# Nanobody substitutions against a DUF2093 domain-containing protein

The target is a DUF2093 domain-containing protein from an Alphaproteobacteria bacterium.

Target sequence: MDEMFREAKLYYNLASFDVISPGTYVICSVTGLRVLLQDLKYWNAERQEPYANPKAMLQRHTDLMEQD

Starting nanobody, numbered sequentially along the chain: QVQLQESGGGLVQAGGSLRLSCAASGNSISLYVMGWYRQAPGKEREFVAAINSSGSTDYADSVKGRFTISRDNAKNTVYLQMNSLKPEDTAVYYCASLDTGYWGQGTQVTVSS

All structures and outcomes here come from comparing predicted complexes, and none is measured.

## Trial 1: L98H

L98H, in the binder's CDR3, leaves predicted binding about level with the starting design, our first reference. Like leucine, histidine lies against P54, M57 and L58 in a target helix, and its backbone hydrogen-bonds to target H61. Elsewhere, binder Y37 loses its hydrogen bond to the P54 backbone, and binder L31 and Y32 lose contact with target A15 and L14, respectively. The site seems to tolerate a ring, but leucine stays.

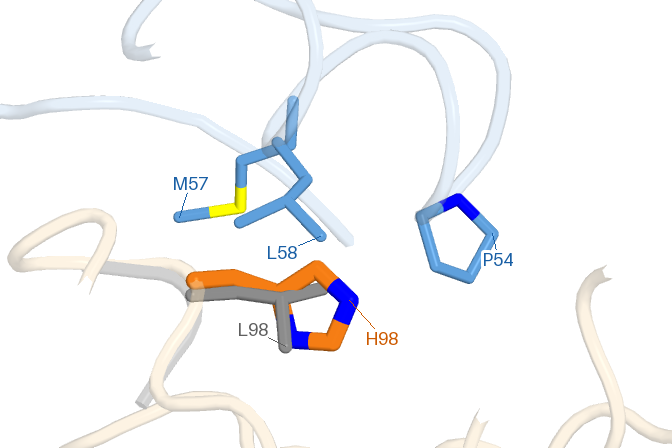
L98H beside target P54, M57 and L58, with the old side chain gray, the new one orange and target residues blue. In every panel, a dashed line is a polar contact in that particular model; the description keeps to bonds found in a majority of the models.

## Trial 2: D99Y

D99Y is predicted to weaken binding. The CDR3 aspartate touches target M57 and makes a backbone hydrogen bond to H61. Tyrosine keeps M57 and reaches target L14 and N44, but the H61 bond goes, as does the one from binder Y37. The extra surface apparently cannot make up for a disturbed loop.

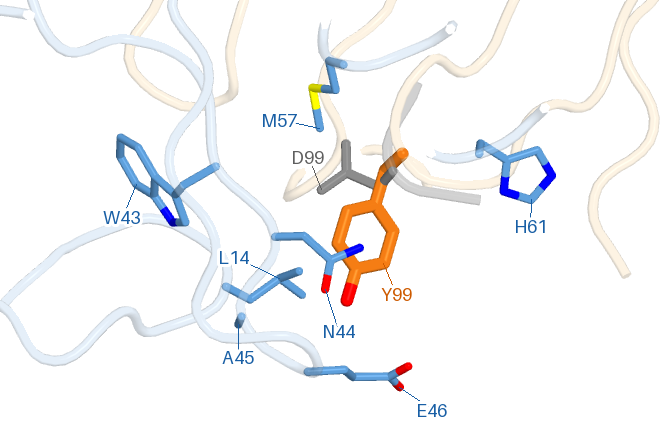
D99Y with target L14, N44, M57, H61 and their neighbors.

## Trial 3: N52A

The calculation disfavors N52A. In CDR2, asparagine hydrogen-bonds to the backbone of target K41, whereas alanine has no polar side chain and only grazes K41 and Y42. Losing that bond is the likely cost, since the other lapses, at binder L31, Y32 and Y37, also occurred harmlessly with L98H.

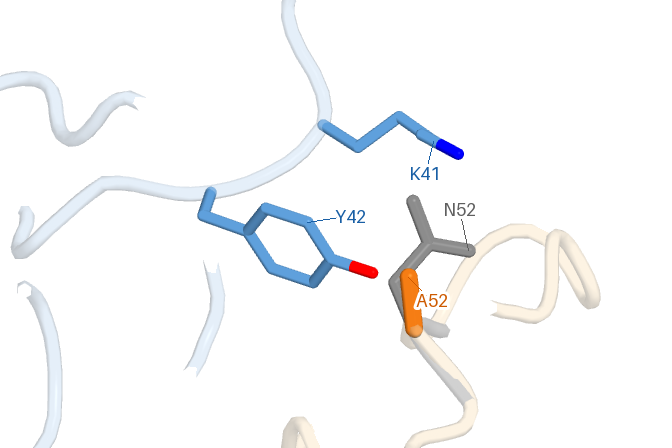
N52A next to target K41 and Y42.

## Trial 4: A50W

With A50W, the modelled interaction gets much weaker. The CDR2 alanine sits directly against target P54, and with tryptophan there the complex cannot be placed reliably. There are no new contacts to interpret, but the indole is probably too large for the space.

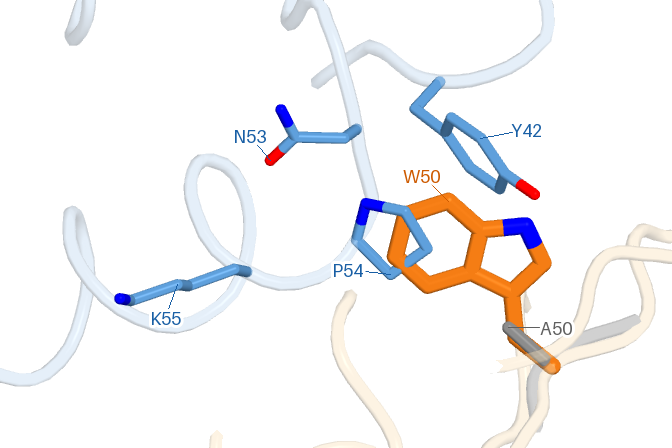
A50W laid onto the reference pose, with target Y42, N53, P54 and K55.

## Trial 5: D58E

D58E is expected to reduce affinity. This CDR2 aspartate forms a salt bridge with target K41 and both hydrogen-bonds to and rests against Y42. Glutamate keeps the hydrogen bond and touches P54, but loses the salt bridge. Further away, binder L98 and W103 settle against target H61, while L98 gives up P54 and its backbone hydrogen bond. The charge is unchanged, so the extra methylene presumably spoils the fit.

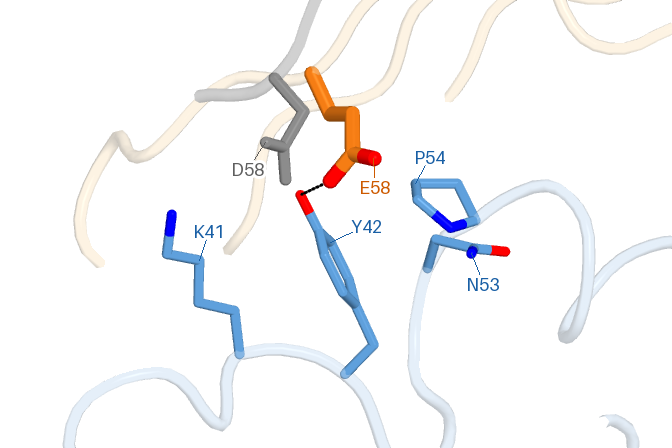
D58E among target K41, Y42, N53 and P54.

## Trial 6: A50F

A50F is predicted to diminish binding sharply. As with tryptophan, no trustworthy arrangement of the complex emerges. Phenylalanine often stacks well on proline, but target P54 already meets the alanine's methyl group, which suggests there is no room for a ring.

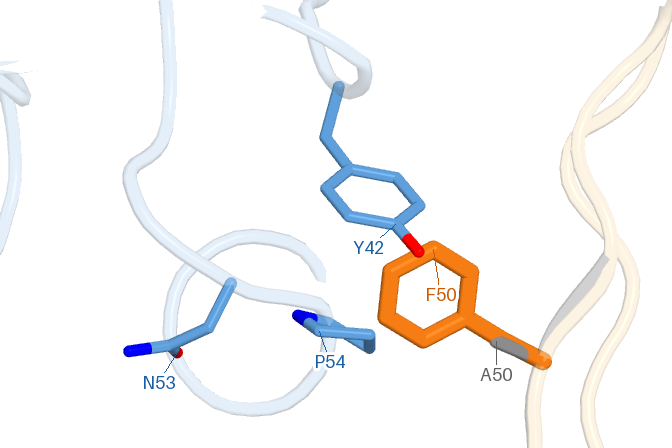
A50F superimposed on the reference pose, with target Y42, N53 and P54.

## Trial 7: N52E

N52E is strongly disfavored by the calculation. Glutamate touches target K41 but forms no salt bridge with it, and the hydrogen bond to its backbone disappears. A carboxylate cannot donate a hydrogen bond as an amide can, which may be the difficulty. The interface also shifts: binder V33 leaves target M57 and binder S56 leaves K41, while binder L98 and W103 gain contact with H61.

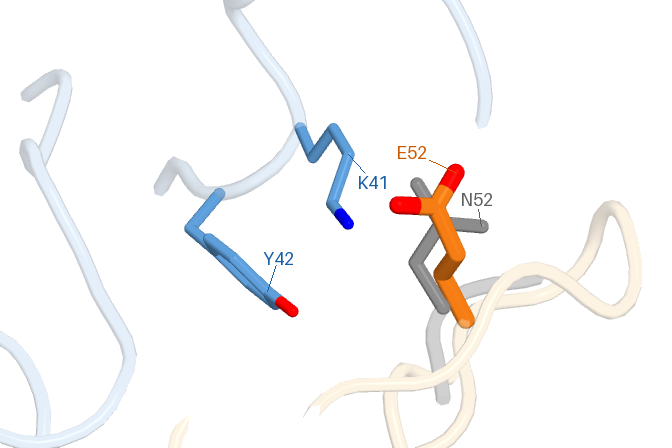
N52E alongside target K41 and Y42.

## Trial 8: L31W

The modelled interaction gets weaker with L31W. In CDR1, leucine and tryptophan both lie against L14 and A15 in a target loop, so the larger side chain finds no new partner. The Y37 hydrogen bond lapses again, but the contacts offer no clear explanation.

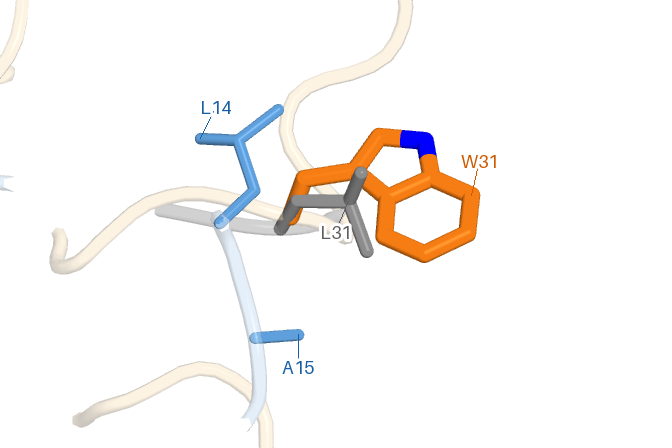
L31W against target L14 and A15.

## Trial 9: L98F

L98F is predicted to strengthen binding and becomes the reference. Phenylalanine keeps leucine's contacts with target P54, M57 and L58, along with the backbone hydrogen bond to H61. A broad nonpolar ring plausibly covers this hydrophobic patch better than leucine or the more polar histidine. The gain comes even though binder S56 eases off target K41, binder W103 leaves L58 and the Y37 hydrogen bond is lost. That bond is evidently dispensable.

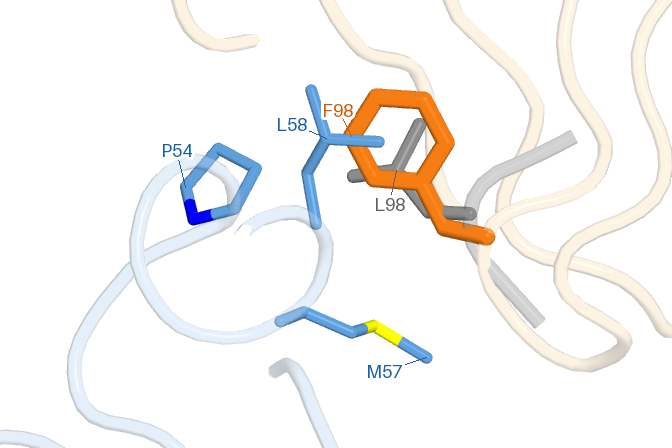
L98F on target P54, M57 and L58.

## Trial 10: D99G

D99G is expected to reduce affinity greatly. In the new reference, D99 touches target M57 and makes a backbone hydrogen bond to N44. Glycine bonds through its backbone to target N44, R47 and H61, but the M57 contact goes and binder F98 comes away from P54. A more flexible loop may find polar partners at the expense of seating the neighboring ring.

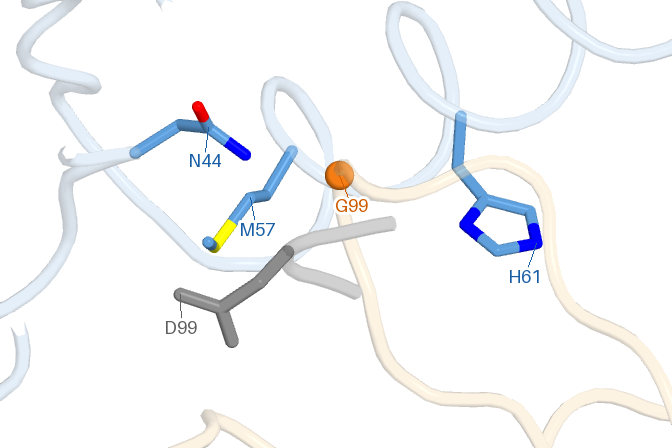
D99G with target N44, M57 and H61, the old binder laid onto the new pose.

## Trial 11: F98Y

F98Y is predicted to weaken binding. Tyrosine still meets target M57 and L58, but it loses P54 and the backbone hydrogen bond to H61. The added hydroxyl finds no partner, and its length and polarity probably displace the ring. Phenylalanine stays.

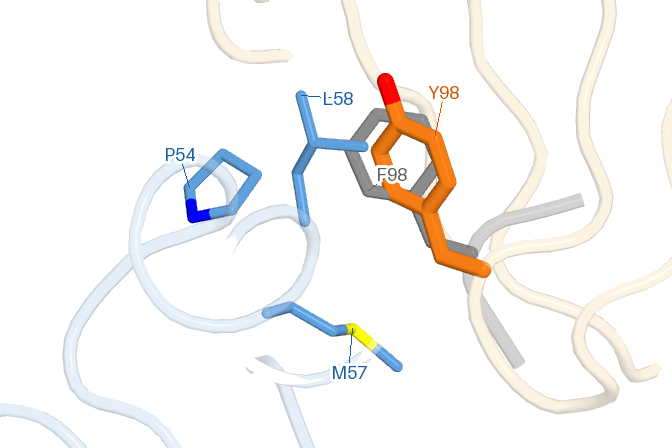
F98Y beside target P54, M57 and L58.

## Trial 12: D99I

With D99I, the modelled interaction gets far weaker. Isoleucine exchanges the aspartate's M57 contact and N44 backbone bond for a contact with target L14. Binder A50 and F98 both leave target P54, and binder N52 loses its bond to K41, while F98 and W103 gain contact with H61. Taken with tyrosine and glycine, this suggests that aspartate helps hold CDR3 in a shape that suits the whole interface.

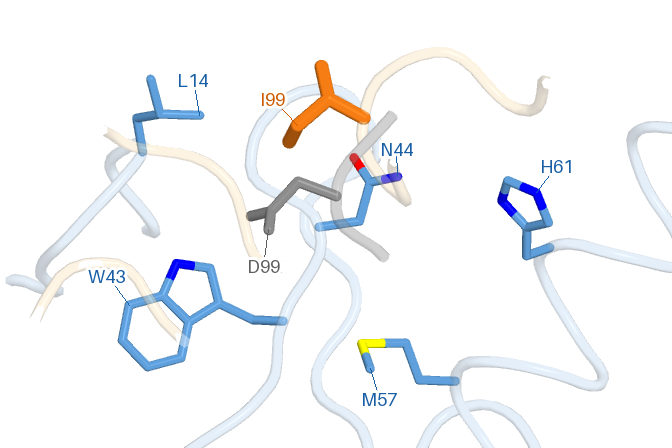
D99I among target L14, W43, N44, M57 and H61.

## Trial 13: S53F

S53F makes no appreciable difference to predicted affinity. The CDR2 serine only brushes target A15, while phenylalanine rests against both A15 and W43. There is room for the ring, but the contacts do not reveal why it earns nothing. Serine is retained.

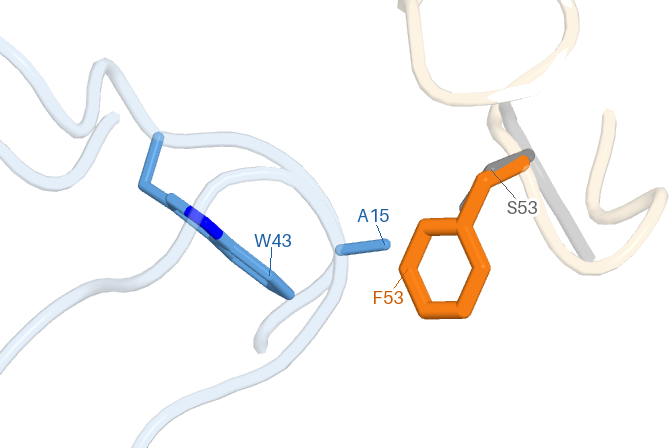
S53F near target A15 and W43.

## Trial 14: G101E

The calculation disfavors G101E. This CDR3 glycine has only a glancing contact with target H61. Glutamate lies against H61 and forms a salt bridge with target R47, and binder W103 also reaches H61. These gains do not explain the outcome, though the loop may need glycine's backbone freedom, or the carboxylate may be costly to desolvate.

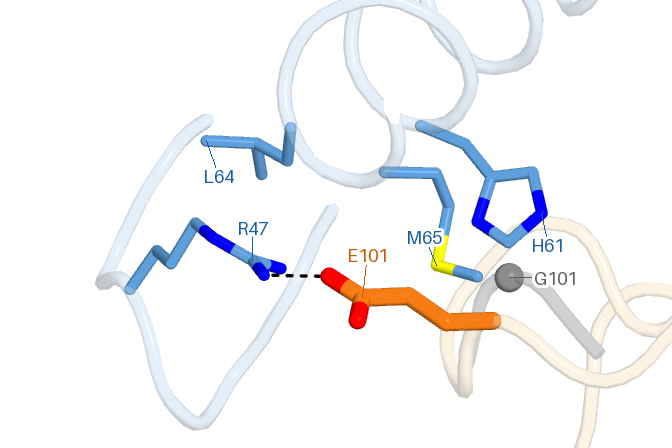
G101E with target R47, H61, L64 and M65.

## Trial 15: S56Y

S56Y is predicted to boost binding and joins F98 in the reference. The CDR2 serine scarcely reaches target K41 and Y42, whereas tyrosine lies against K41. An aromatic face suits lysine's long aliphatic stem and charged tip, a likely source of the gain. Binder W103 also recovers its contact with target L58, which may contribute.

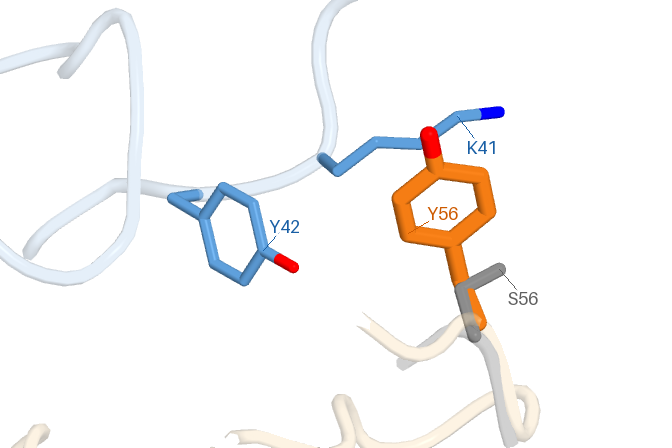
S56Y next to target K41 and Y42.

## Trial 16: L31Q

L31Q leaves the modelled interaction essentially unchanged, and leucine is kept. Glutamine touches the same target residues, L14 and A15. Given the tryptophan result, this position seems more sensitive to bulk than to polarity.

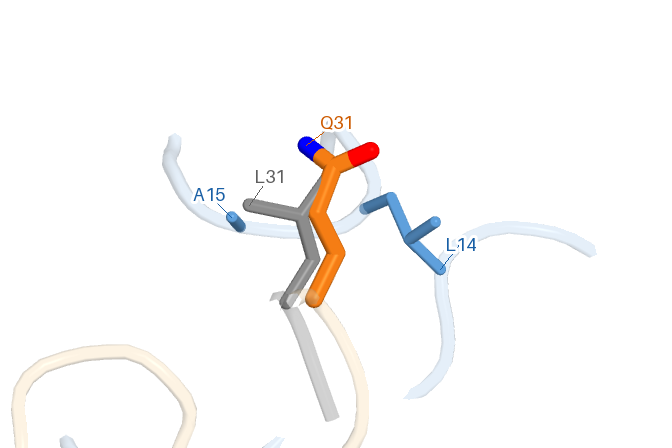
L31Q against target L14 and A15.

## The resulting design: S56Y+L98F

The best design carries S56Y+L98F and is expected to bind more strongly than the starting nanobody, although its modelled interface is only moderately confident.

Final sequence: QVQLQESGGGLVQAGGSLRLSCAASGNSISLYVMGWYRQAPGKEREFVAAINSSGYTDYADSVKGRFTISRDNAKNTVYLQMNSLKPEDTAVYYCASFDTGYWGQGTQVTVSS

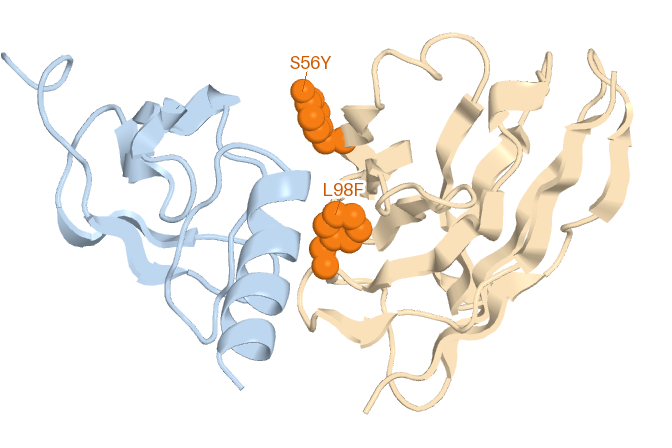
The whole final complex, with the target pale blue, the binder pale orange and the side chains changed by S56Y+L98F as orange spheres.

## What this target wants from a binder

The predictions favor close nonpolar coverage of the target's helical P54, M57 and L58. Phenylalanine at binder position 98 does this best among the residues tried, with V33, Y37, F47, A50 and W103 around it. Position 50 appears to need a small side chain against P54. At 99, aspartate is preferred to every replacement tested, touching M57 while its backbone bonds to target N44 and H61.

At the target's K41 and Y42 loop, the calculation favors asparagine at binder 52 for the backbone hydrogen bond, tyrosine at 56 against the lysine, and aspartate at 58. In the final model, D58 hydrogen-bonds to Y42 and touches P54, without its original salt bridge. Target L14 and A15 accept a medium-sized side chain at binder 31, whether leucine or glutamine.

The predictions argue most strongly against aromatics at 50, glutamate at 52, and glycine or isoleucine at 99. They also disfavor tryptophan at 31, alanine at 52, tyrosine at 98 or 99, and glutamate at 58 or 101. Extra contacts alone are a poor guide, since both predicted gains come from placing an aromatic ring on target residues that the position already borders.